Designing a minibinder against a DUF2922 protein

The target is a DUF2922 domain-containing protein from Bacillota, possibly a single domain of it. Its binding site takes in strands, one face of a helix and nearby loops.

Target sequence: MERTLQMLFRNQEERNVTVTVPDAREDLTAAEVEAVMNEIVARNIFRSSGGDLVAPVRAQVLSRQLDLLVEF

The 78-residue starting binder: DKIVDLLFDILVLIMKLFVNKKELTKKDKKELKKAAIKAYKRYLKKLKKSKNKKDANKAYEEFIKDVMSNFGFKITDD

The two are predicted to dock like this:
């Protein structure tokens, strides 16, 4: 199963910036992700075309699964 | 330098989100720092060639994206 973590932030121009982590851990907790997102904002090293990241918005995991039905 | 150290700290935090990477090895940390330093050197070269604030900001943005993409992370703007 493929899991992609998407961490969404707001920049200074109130536009969204998404940081995407492929192959995210299956045992991630909301608390772990929240802590990382808060550190990203607090350390303030990410700069987008709309300025600095000022706040976390949300985080979500996109899960993809392929079930093989037939192979010849 | 200070920006490289801050970036390294954040990369360590993000790398712990990968499958089976709750703890990073010394080798993993060395590779992260090496990649960050290499990207920073490229950033400094572009910064020296920049002619205005817009070019300088773009160079910094590219620096961060370069480092993140080396480890499979994507940064996208809406």
């Amino acid at each position: 199963m493929e899991r992609t973590l998407q961490m969404l932030f707001r920049n200074q121009e109130e536009r969204n910036v998404t940081v995407t982590v492929p192959d995210a851990r299956e045992d991630l907790t909301a608390a772990e992700v929240e802590a990382v997102m808060n550190e990203i904002v607090a350390r303030n090293i990410f700069r987008s075309s709309g300025g600095d990241l000022v706040a976390p918005v949300r985080a979500q995991v996109l899960s993809r699964q392929l079930d093989l039905l037939v192979e010849f | 330098d200070k920006i490289v150290d801050l970036l390294f700290d954040i990369l360590v935090l993000i790398m712990k989100l990968f499958v089976n990477k709750k703890e990073l090895t010394k080798k993993d940390k060395k590779e992260l720092k090496k990649a960050a330093i290499k990207a920073y050197k490229r950033y400094l070269k572009k910064l020296k060639k920049s002619k205005n604030k817009k070019d300088a900001n773009k160079a910094y943005e590219e620096f961060i994206k370069d480092v993140m993409s080396n480890f499979g992370f994507k940064i996208t703007d809406d």

All structures and outcomes here are computed predictions, not laboratory measurements. Each step makes one or two replacements in the working design, the best binder so far.

Q: Following I75L, how does the binder compare with the starting design?

A: It is predicted to bind far better and becomes the working design. On the binder's strand, isoleucine only grazes target V17, T18 and V19, whereas leucine packs against V17. Binder F18 also gains target L5 and M7, so leucine's different branching may help seat the wider interface, although binder I10 and L13 lose contacts with the target helix.

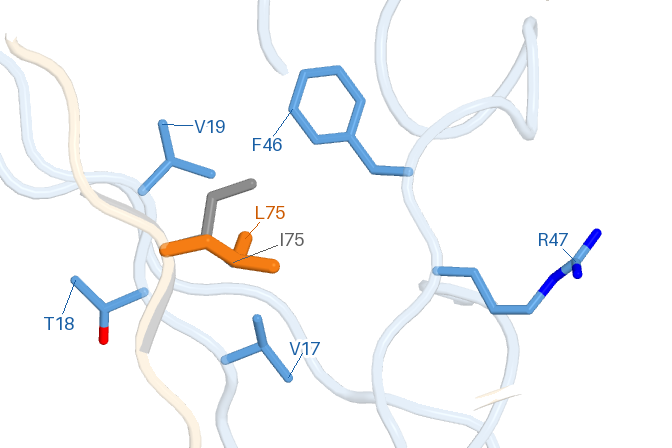
I75L beside target V17, T18 and V19, with the old side chain gray, the new one orange and target residues blue. Throughout, dashed lines are the polar contacts of just the one model drawn; the text follows the consensus of the predictions, so the two can differ.

Q: Is L7Y+K74Q beneficial, detrimental or neutral?

A: Detrimental, by prediction. Position 7, in the binder's first helix, still touches target I45 and F46, and strand position 74 keeps its backbone hydrogen bond with target T20. The contacts do not explain the decline.

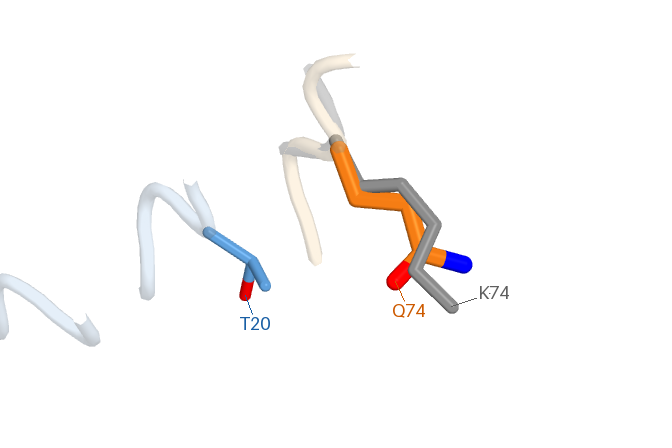
K74Q beside target T20.

Q: Does binding get worse or better with L17R?

A: Most likely neither, as modelled, so leucine stays. Either side chain allows this first-helix position to hydrogen-bond to target R25 through its backbone, which may explain the tolerance.

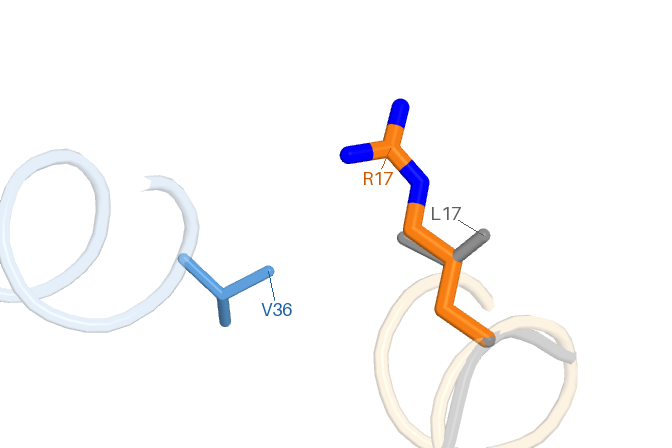
L17R near target V36.

Q: Is L7F likely to hurt the interaction?

A: Yes, predicted binding is far worse. Leucine rests against target I45 and F46, but phenylalanine reaches only I45, and neighboring binder L6 loses that same residue. The ring probably fits this hydrophobic loop less well.

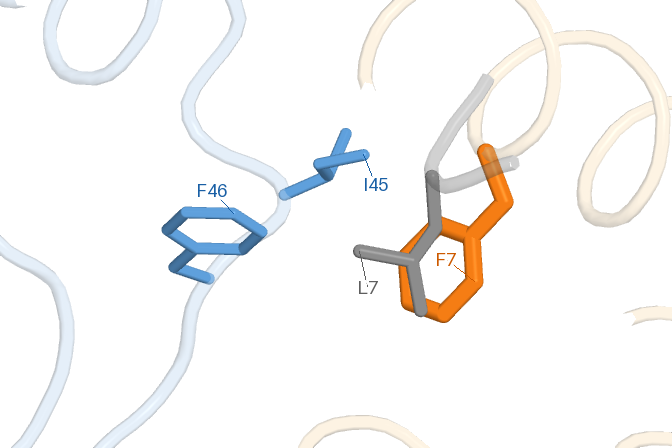
L7F beside target I45 and F46.

Q: Is it true that F18Y+K58R leaves binding unaffected?

A: No, predicted binding drops sharply. Binder F18, ending the first helix, nestles among target L5, M7, L28, E32, V33 and V36. Tyrosine instead lies against target V21, P22 and D23 and loses the backbone bond to target R25. Its hydroxyl may be unwelcome in the largely nonpolar pocket. Position 58, in the third helix, makes no lasting contact either way, but its effect is not separated.

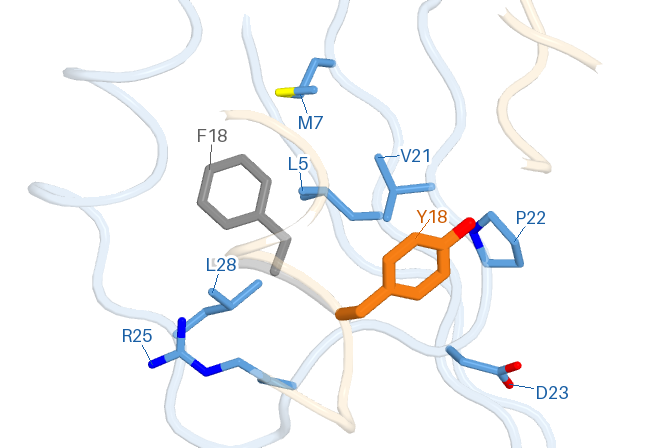
F18Y with target L5, M7, V21, P22, D23 and L28.

Q: How does Y60W+E61Q compare with the working design?

A: It is expected to bind far worse. In the third helix, tryptophan preserves tyrosine's packing on target I45 and R47 and its hydrogen bond to the I45 backbone. Glutamine still touches target S48 but loses glutamate's packing and hydrogen bond with target S49. That loss or tryptophan's bulk could matter.

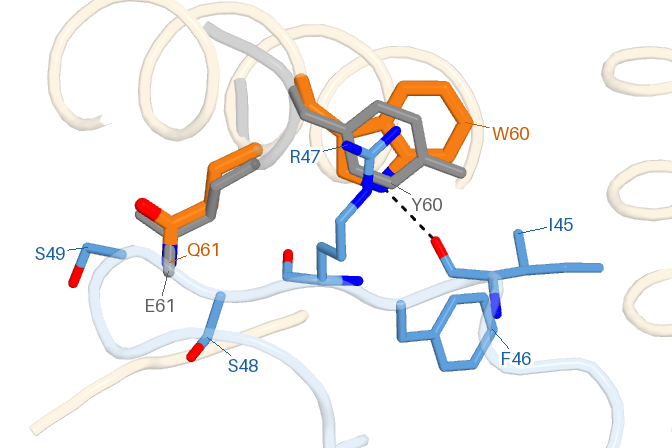
Y60W+E61Q beside target I45, R47, S48 and S49.

Q: Which label fits L75V: beneficial, detrimental or neutral?

A: Strongly detrimental in the prediction. Valine merely brushes the target strand where leucine packs on V17, and binder M68 loses target V19. Both valine and isoleucine branch next to the backbone, suggesting that leucine's shape matters beyond its hydrophobicity.

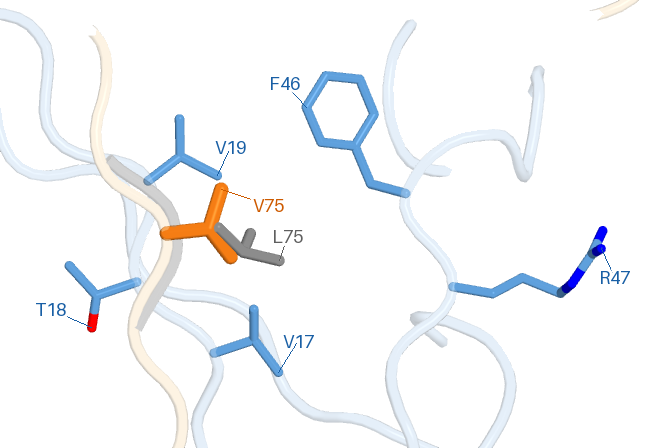
L75V beside target V17, T18 and V19.

Q: Is binding better or worse with Y60D+T76H?

A: Much worse, as computed. Aspartate forms a salt bridge with target R47 but gives up tyrosine's packing and hydrogen bond with target I45. On the strand, histidine retains the backbone bond to target T18. The new charge pair apparently cannot offset the combined changes.

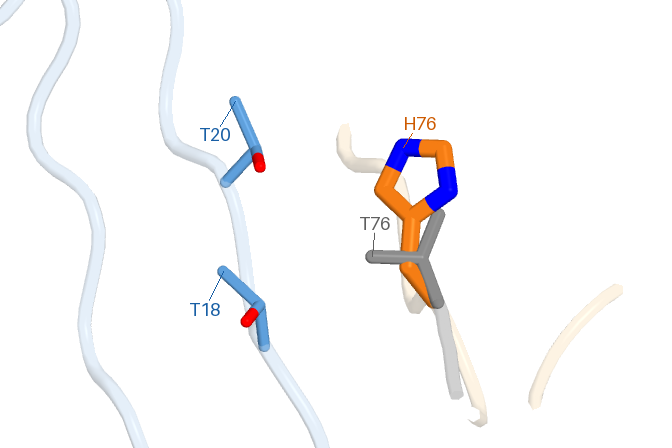
T76H beside target T18 and T20.

Q: Would L11F hurt the interaction?

A: Yes, it is predicted to hurt badly. This first-helix position still touches target F46, but binder L7 loses F46 while binder L75 gains it, and binder F73 loses target P22. The larger ring may disturb the packing around it.

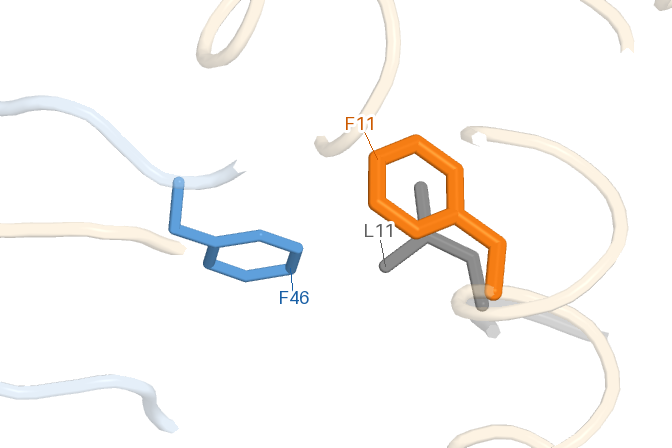
L11F beside target F46.

Q: Does Y60R+F73L leave binding unchanged?

A: No, modelled binding falls steeply. Arginine keeps the hydrogen bond to target I45 but stops packing there and brings positive charge close to target R47. In the loop before the binder's strand, leucine holds target V21 but loses P22. Either replacement could contribute.

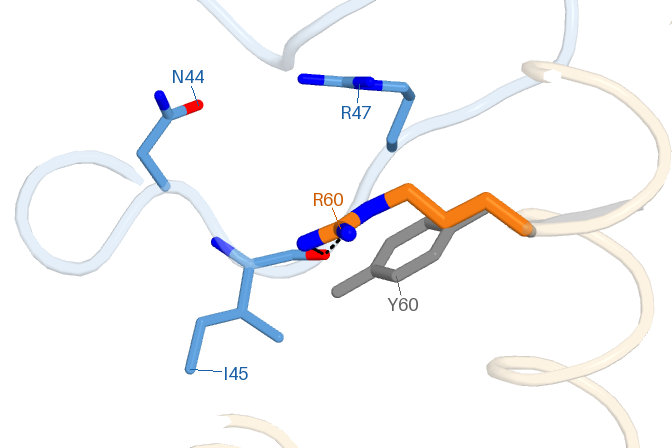
Y60R beside target N44, I45 and R47.

Q: After L6M+L7K, how does the binder compare with the working design?

A: Its predicted binding is far worse. Both first-helix leucines cover target I45, and L7 also meets target F46. The variant cannot be placed reliably, so its contacts are unknown, though a charged lysine plausibly suits this oily patch poorly.

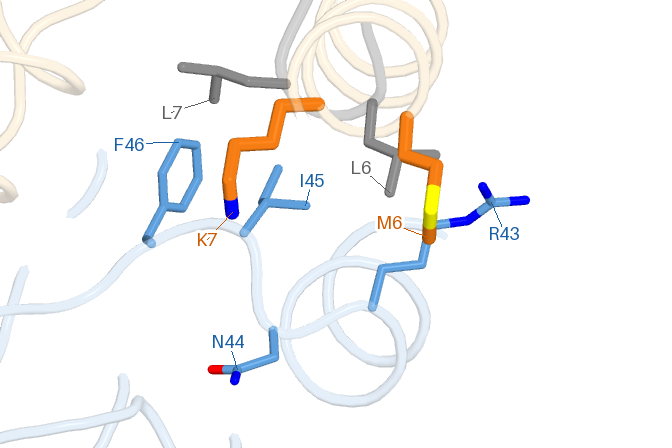
L6M+L7K with target R43, N44, I45 and F46.

Q: Would you call I10L+E61V beneficial, detrimental or neutral?

A: Beneficial, by prediction, and both join the working design. In the first helix, leucine adds target I40 and R43 to isoleucine's contact with F46. Valine packs on target R47 and S48, giving up glutamate's bond to the target S49 backbone, which binder D77 now engages. Improved nonpolar packing may explain the gain, though neither replacement is isolated. Position 61 evidently can do without that hydrogen bond here.

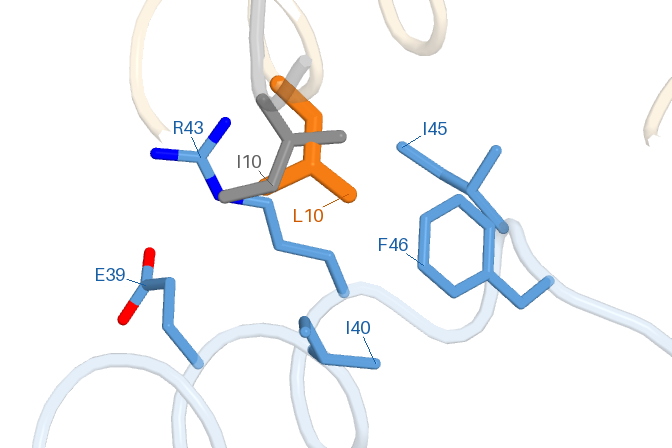
I10L beside target I40, R43, I45 and F46.

Q: Does I3Q+T76D make binding worse or better?

A: Worse, as modelled. Isoleucine near the start of the first helix touches target I45, whereas glutamine finds no steady partner. Aspartate preserves the strand's backbone bond to target T18. Lost hydrophobic cover or added charge could be responsible.

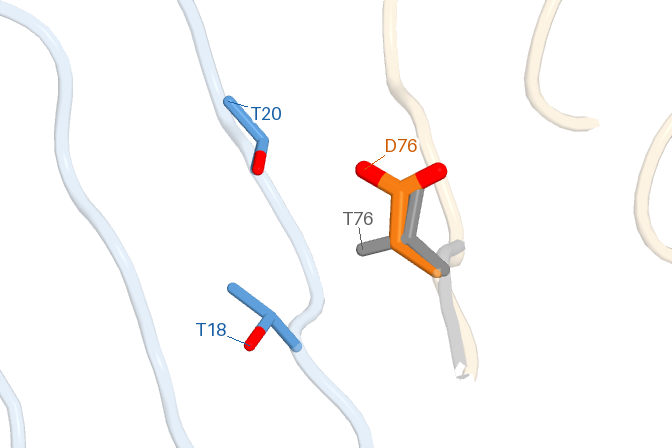
T76D beside target T18 and T20.

Q: Is L17R+K74E likely to hurt the interaction?

A: No, it is predicted to help, and both are carried forward. Arginine keeps the backbone bond to target R25 and adds packing on target V36, while glutamate retains the backbone bond to target T20. Binder L10, L13 and I14 gain target I45, V36 and I40, respectively, suggesting a better-seated helix. L17R alone is neutral in the earlier design, so the gain may depend on K74E, the pairing or the intervening replacements.

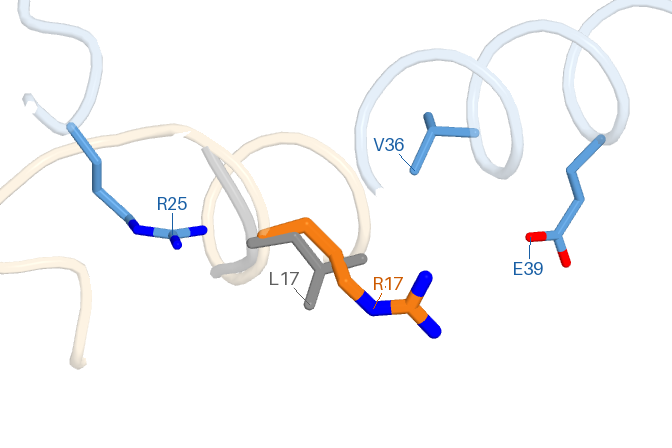
L17R beside target R25, V36 and E39.

Q: Is it true that D78N leaves binding unaffected?

A: Yes, predicted binding is essentially unchanged, so aspartate stays. At the strand's end, asparagine keeps the backbone bond with target N16 and adds a hydrogen bond to target T18, perhaps worth little in competition with water.

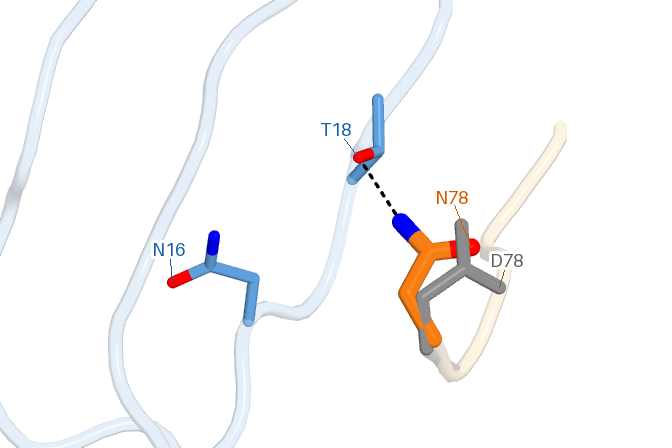
D78N beside target N16 and T18.

Q: Following V19N, how does the binder compare with the working design?

A: It is expected to bind comparably, and valine is kept. In the loop after the first helix, valine only skims target V21, P22, D23 and R25. Asparagine hydrogen-bonds to the P22 backbone, which may just repay the cost of shedding water.

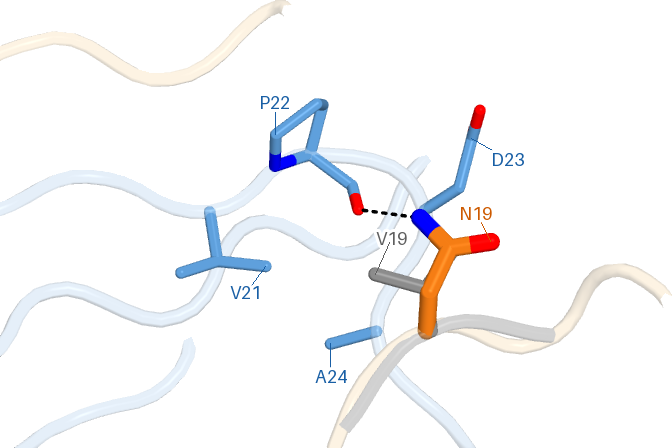
V19N beside target V21, P22, D23 and A24.

The best design carries I10L+L17R+E61V+K74E+I75L. It is predicted to bind far better than the start, with a confidently modelled interface.

Final sequence: DKIVDLLFDLLVLIMKRFVNKKELTKKDKKELKKAAIKAYKRYLKKLKKSKNKKDANKAYVEFIKDVMSNFGFELTDD

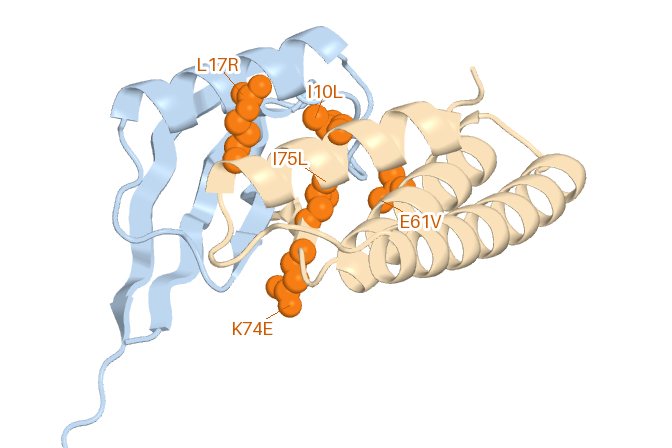
The final complex, with the target pale blue, the binder pale orange and side chains that differ from the start as orange spheres.

The predictions favor aliphatic side chains around target I45 and F46, supplied by binder I3, L6, L7, L10, L11 and I14. They also favor binder F18 in the pocket around target L5 and M7, Y60 and V61 beside target R47, and F73 against target V21 and P22. Binder positions 74, 76 and 78 pair with the target strand through their backbones, while position 75 does best with leucine against target V17. Binder R17 and E74 are favored as a pair.

The clearest things to avoid are phenylalanine at binder positions 7 and 11 and valine or isoleucine at 75. Paired replacements argue more tentatively against polar side chains at 3 and 7, tyrosine at 18, and replacing Y60. Extra hydrogen bonds at positions 19 and 78 bring no predicted gain, so well-fitted nonpolar packing appears to matter more.